The target was a HigA2-like helix-turn-helix domain-containing protein, with the sequence: MIDTQIRHTTEANGNVFADLGFAPQEAQQLKSASEQLIMNKLVLMNAVSEWIKENHLKQAEAASILGVSRPRISDIVNHKTDKFTLDALVSFVSKTGRSVQVSLV

The starting binder was a nanobody (VHH) of 119 residues, with the sequence: EVQLVESGGGLVQAGGSLRLSCAASGFLSRSDLLGWYRQAPGKQRVVVASILSDGTIVYANSVKGRFTISRDNAKNTVYLQMNSLKPEDTAVYYCARPYLSGGGILYSWGQGTQVTVSS

The predicted pose of the binder on its target:
Amino acid sequence: MIDTQIRHTTEANGNVFADLGFAPQEAQQLKSASEQLIMNKLVLMNAVSEWIKENHLKQAEAASILGVSRPRISDIVNHKTDKFTLDALVSFVSKTGRSVQVSLV
Amino acid sequence: EVQLVESGGGLVQAGGSLRLSCAASGFLSRSDLLGWYRQAPGKQRVVVASILSDGTIVYANSVKGRFTISRDNAKNTVYLQMNSLKPEDTAVYYCARPYLSGGGILYSWGQGTQVTVSS
């Protein structure tokens, strides 16, 4: 059951906002947004990883299908979120045959 | 179709511990990610911890070393052990299941359970 629908756009930011001189409340908001971006990347990376596992793909096969190098497949499986943009991960999920639609307003 | 029910919240003194449970009902795949979020009064809902399908765990920095997430797939239940609680941990805690739909990531939320930490 979905309590709310949230359309979100997340931008990658650095890690220590308080050390960069942001006010405490603003630094907390930026940190929270960064943590949410990481979670969103993990959701997409998990979908790709499960696709690889479900289809018994070797990393080379997965790399060919996704149009990436084999080390990038290893990065996905090992949860290296800093190696990917959200847009790239959405593209990978689309290539697995799962539907990812963008709502336009 | 997945319903999430949190339990285990309550009032506790600073330094104390609580264990939250999130029971999932309906269809829940072993591959689903599950996580805990919290919302303090007047603030936005923020991630606390998540557990991936392969057992990998991610924590928000503010709770590392104090909170432990775990998952019992046989019971479709996720737990959050909260130790060394601080007044700043006071919030409504929500269990969540993120999923892909319609070009975005959506969340199935539980009803929430109140955690209040007194000094």

The site lay mainly along a helical stretch of the target from K31 to K53. There the hydrophobic I38, M39, L42, V43 and L44 sat among the polar E35, Q36, N40, N46 and E50, with the loop residue H79 nearby. The starting nanobody met this surface with its three complementarity-determining regions (CDRs) and part of its framework. Residues are numbered sequentially along each chain, without an antibody numbering scheme. All structures and outcomes were computed, and none was confirmed by experiment. Each round was compared with the working design, meaning the best variant up to that point.

In round 1, the CDR2 edit S53D left the predicted interaction essentially undisturbed. The serine had donated or accepted hydrogen bonds with target N46 and E50, whereas the aspartate found no lasting partner. The binder moved, losing the contact of its S31 with target E50 and the bond from its D54 to target H79. In exchange, binder Y37 bonded to target Q36 and binder L100 reached target V100, which may have offset the losses. The edit was not kept.

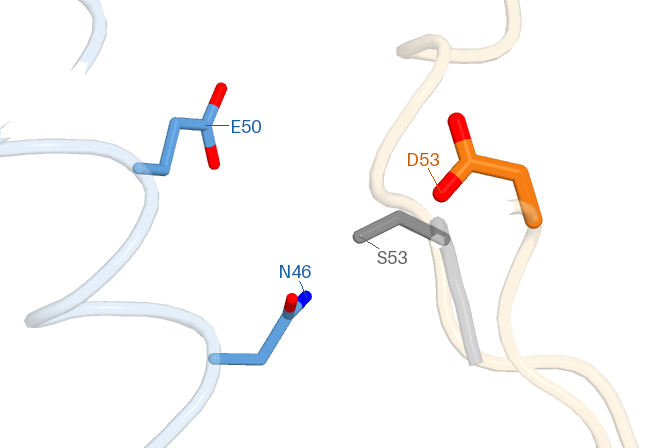
Binder edit S53D beside target N46 and E50, with the old side chain in gray, the new one in orange and the target residues in blue. Here and below, any dashes link polar atoms that lie close in one sampled model; the text counts only contacts that most of the models share.

Round 2 checked I105T in silico, and it looked like a severe downgrade. The CDR3 isoleucine had rested against target N40 and V43, and with threonine the binder could not be placed reliably. Threonine keeps the branched shape but is smaller and carries a hydroxyl, so the result suggested a need for nonpolar bulk here. I105 was retained.

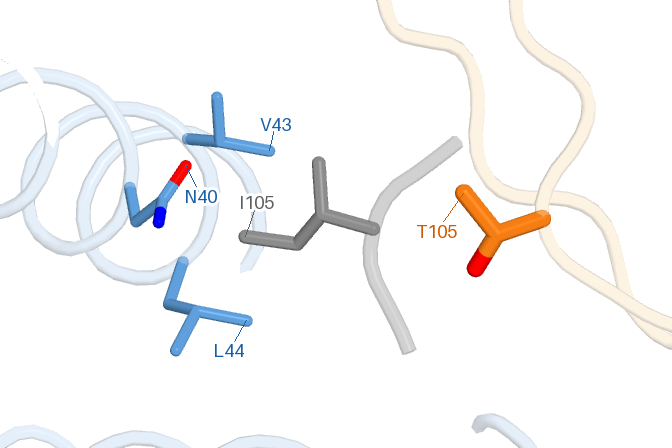
Binder edit I105T, with the variant laid onto the earlier design's pose, beside target N40, V43 and L44.

For the round 3 variant, L100N, predicted affinity was far lower than for the working design. This CDR3 leucine had lain against target L44, and the asparagine variant gave no dependable binding arrangement. A polar amide may have been poorly suited to a hydrophobic surface, where it would give up water without gaining hydrogen bonds. The edit was dropped.

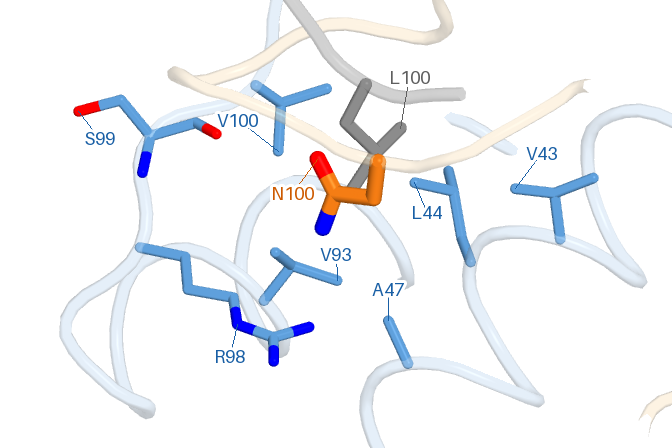
Binder edit L100N among target V43, L44, A47, V93 and R98 to V100.

With L100M in round 4, the modelled interaction was undermined, though less severely than with asparagine. The binder's position was again uncertain, so nothing could be said to replace the leucine's contact with target L44. Methionine preserves hydrophobic character, but its longer, more flexible chain may have been harder to accommodate. The starting sequence remained the working design.

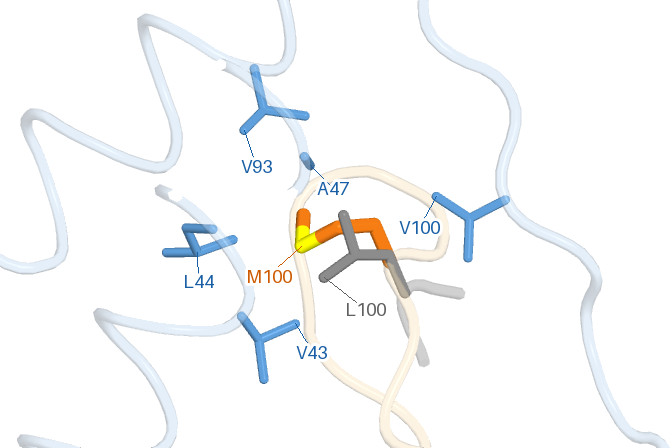
Binder edit L100M with target V43, L44, A47, V93 and V100.

Checked computationally in round 5, V58F looked like an upgrade. The CDR2 valine had touched target L42, while the phenylalanine lay across target E35, I38 and M39. As the binder resettled, its L33 met target L42, its L52 met target N46 and its Y37 bonded to target Q36, although its S53 lost the bond to target N46. Either broader coverage of the helix or the accompanying repositioning could have supplied the gain. V58F was carried forward.

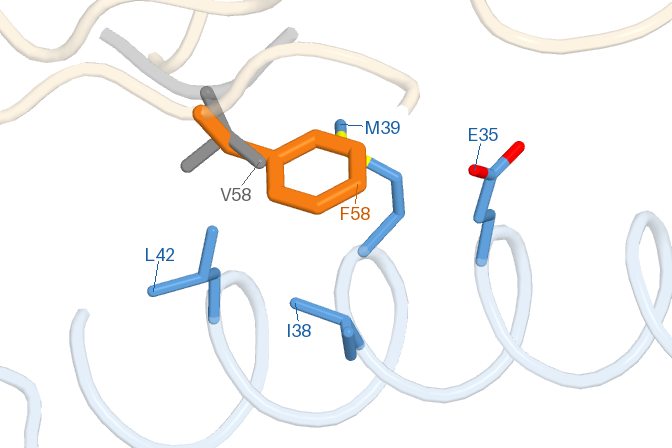
Binder edit V58F beside target E35, I38, M39 and L42.

Variant F58N, in round 6, had a predicted affinity similar to that of the new working design. The ring's packing against target E35, I38 and M39 gave way to glancing contact with I38 and L42, while a change in orientation brought binder Y37 onto target M39. Since a small polar residue did about as well, aromatic packing alone was unlikely to explain the advantage over valine, although Y37 may have compensated. F58 stayed.

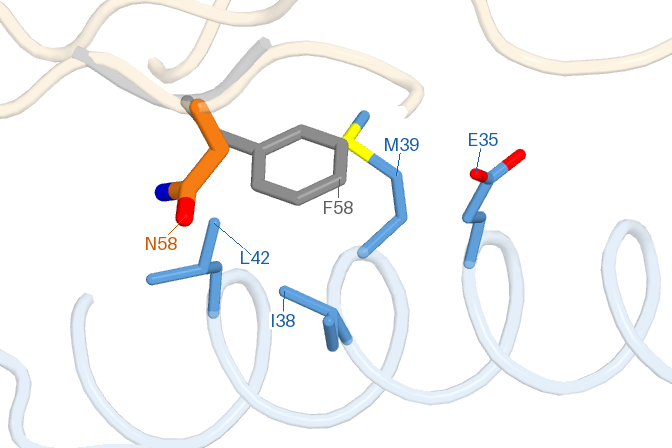
Binder edit F58N beside target E35, I38, M39 and L42.

In round 7, T56Q made little difference to the computed interaction. The CDR2 threonine had leaned on target H79, and glutamine kept that contact while adding a hydrogen bond to the same histidine. The binder also shifted and lost the bond between its Y37 and target Q36, so one polar contact may simply have been traded for another. The edit was not adopted.

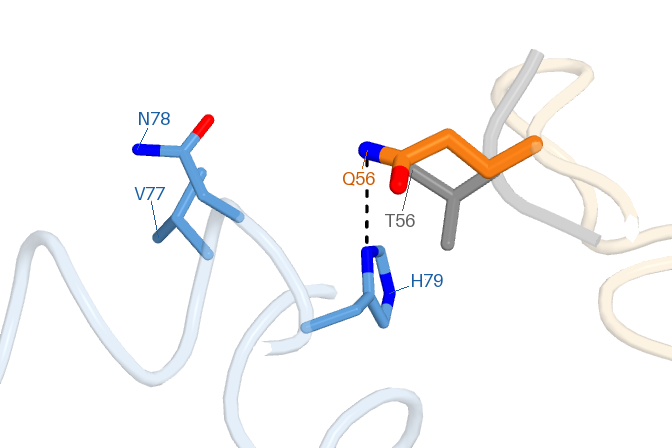
Binder edit T56Q near target V77, N78 and H79.

Round 8 tested S50R in silico, and it appeared to be a large step down. The small CDR2 serine had sat against target M39, and no trustworthy complex emerged with arginine. A long, charged side chain probably had neither room nor a suitable environment against this hydrophobic part of the helix. S50 was retained.

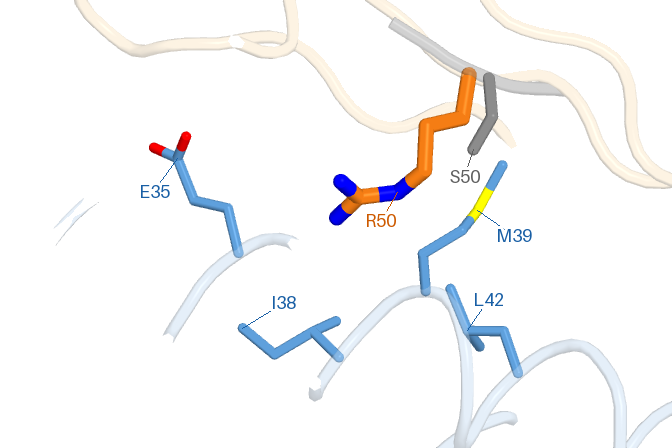
Binder edit S50R with target E35, I38, M39 and L42.

The round 9 variant, L100A, roughly matched the working design in predicted affinity. In that design the leucine contacted target V43, L44 and V100, whereas alanine only grazed V43, L44, A47 and V93. Binder Y37 also lost its bond to target Q36, and binder F58 its contact with target M39. Read alongside asparagine and methionine, this suggested that avoiding a polar or long, flexible side chain mattered more than leucine's packing, although those edits had been tested before V58F. The leucine stayed.

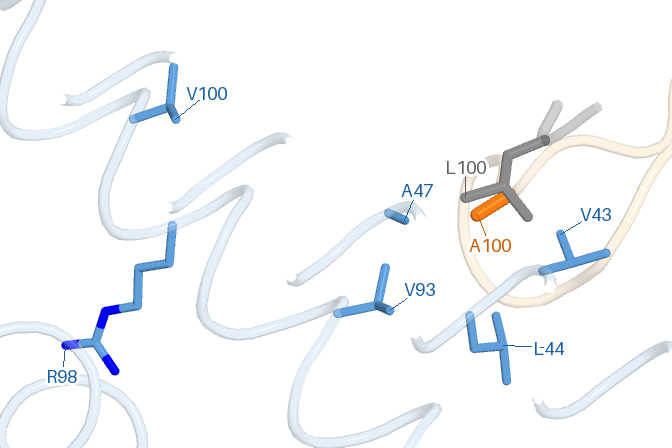
Binder edit L100A among target V43, L44, A47, V93, R98 and V100.

Owing to the paired CDR2 edits L52Y/D54L in round 10, the predicted interaction was badly undermined. Binder L52 had packed against target N46 and binder D54 had bonded to target H79, but the variant could not be positioned with any certainty. Tyrosine added bulk and leucine removed a hydrogen-bonding group, and either or both could have been responsible. Neither was kept.

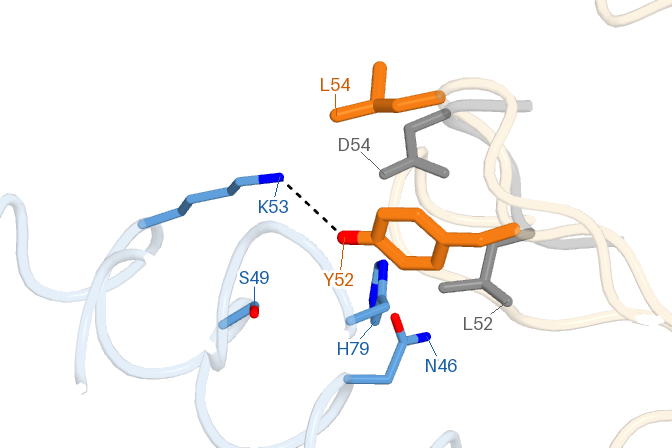
Binder edits L52Y/D54L with target N46, S49, K53 and H79.

Checked in silico in round 11, D54N looked like a wash. The aspartate's hydrogen bond to target H79 was replaced by faint contact with V77 and H79, while the binder moved and its S31 bonded to target E50. The negative charge thus seemed dispensable when a polar side chain of similar size took its place. The working design was unchanged.

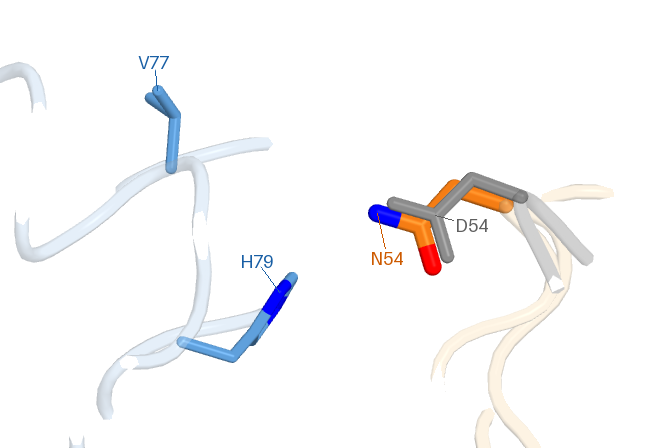
Binder edit D54N beside target V77 and H79.

For variant G102Q in round 12, predicted affinity was higher than for the working design. Glycine and glutamine alike only brushed target S99 and Q101 from this CDR3 position, so direct contacts did not explain the gain. The binder shifted, bringing its L100 onto target V93 and losing the bond from its D54 to target H79. Replacing glycine restricts backbone freedom, which may have favored a useful loop shape. G102Q joined V58F in the working design.

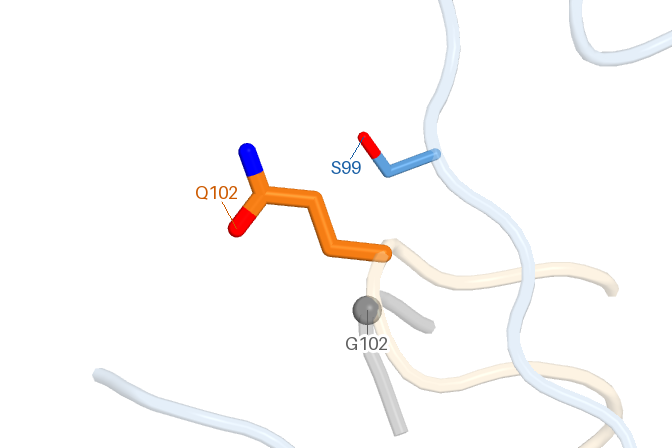
Binder edit G102Q near target S99.

In round 13, L33V/L106S reinforced the modelled interaction. In CDR1, L33 had contacted target M39 and V43, and the shorter valine met target N46 instead. Binder position 106, in CDR3, had no persistent contact before or after. In the adjusted complex, binder L52 lay against target L42 and binder S53 gained backbone and side-chain hydrogen bonds to target N46, while binder L100 left target L44 and V93. Closer seating of CDR2 was a plausible explanation, but neither edit could be credited alone. Both were carried forward.

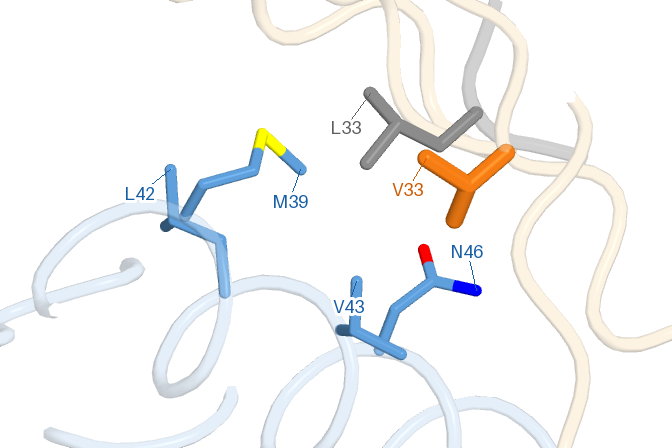
Binder edit L33V with target M39, L42, V43 and N46.

Round 14 examined D54W computationally, and it looked like a major downgrade. The aspartate, once more bonded to target H79 in the working design, gave way to a tryptophan that bonded to target E50 and rested against E50 and K53. Elsewhere, packing was lost between binder S53 and target E50 and between binder I105 and target L44. Given that asparagine had been tolerated, the large ring probably disturbed more than its new contacts repaid. D54 was retained.

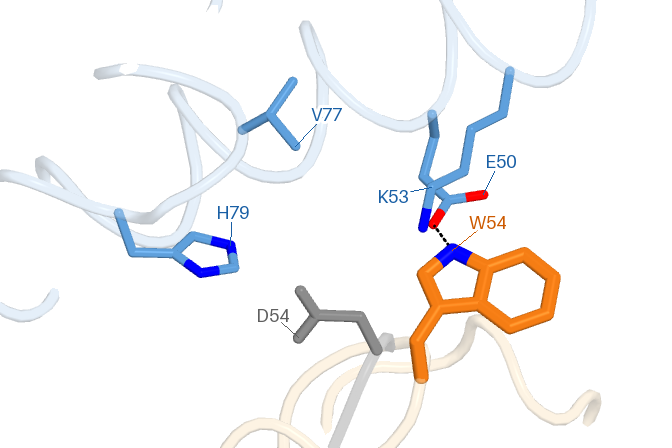
Binder edit D54W with target E50, K53, V77 and H79.

Variant S31Q, in round 15, was similar to the working design in expected affinity. The CDR1 serine had made only marginal contact with target N46. Glutamine formed a backbone hydrogen bond to that residue, lay against target E50 and E54, and bonded to E54. Such polar contacts may have done little more than replace interactions with water, and the edit was not kept.

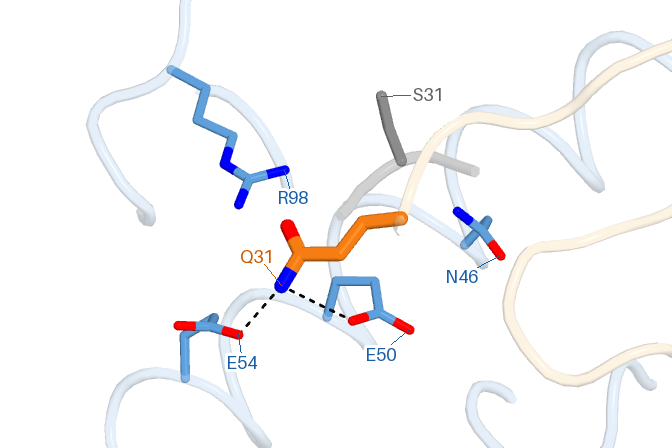
Binder edit S31Q with target N46, E50, E54 and R98.

With Q102S in round 16, the predicted interaction was largely undisturbed. Glutamine had skimmed target V100 and Q101, and serine skimmed only V100. This agreed with the inference that the earlier benefit came from replacing glycine and did not require the glutamine amide. Q102 remained.

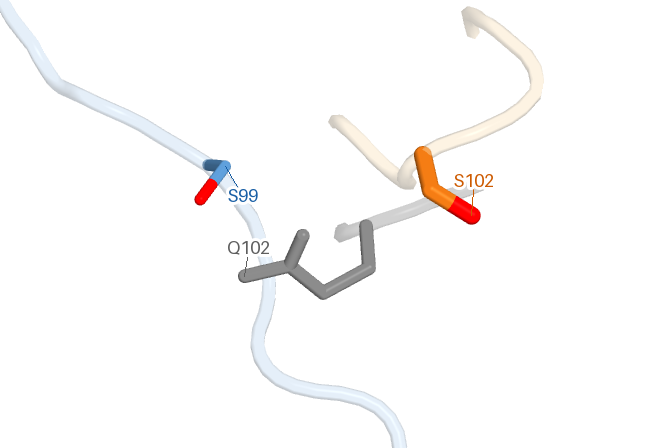
Binder edit Q102S near target S99.

The best design overall was the round 13 variant, carrying L33V/V58F/G102Q/L106S. It ranked far above the start in predicted binding, with moderate confidence in its modelled interface, and had the sequence: EVQLVESGGGLVQAGGSLRLSCAASGFLSRSDVLGWYRQAPGKQRVVVASILSDGTIFYANSVKGRFTISRDNAKNTVYLQMNSLKPEDTAVYYCARPYLSQGGISYSWGQGTQVTVSS

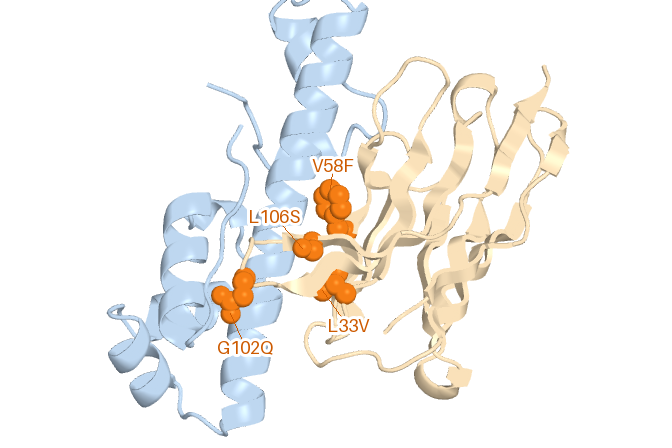
The whole final complex, with the target in pale blue, the binder in pale orange and the side chains that differ from the start as orange spheres.

Taken together, the predictions favored a binder that covered the hydrophobic face of the target helix and hydrogen-bonded along its margins. In CDR3, I105 covered target N40, V43 and L44, with P98 against target V43 and Y107 bonded to target Q36. In CDR2, S50 met target M39, L52 met target L42 and H79, and F58 met target E35, I38 and L42. Binder S53 bonded to target N46 and E50, and binder D54 and T56 to target H79, while framework V46, V47 and N61 extended the interface toward target K31, S32 and E35.

On the binder, the predictions favored nonpolar bulk at 105, a small residue at 50, a compact polar residue at 54, and leucine or alanine at 100. They also favored phenylalanine or asparagine over valine at 58, glutamine or serine over glycine at 102, and V33 together with S106. They disfavored threonine at 105, arginine at 50, asparagine or methionine at 100, tryptophan at 54 and the L52Y/D54L pair, and they showed no clear reward for adding hydrogen bonds at 31 or 56.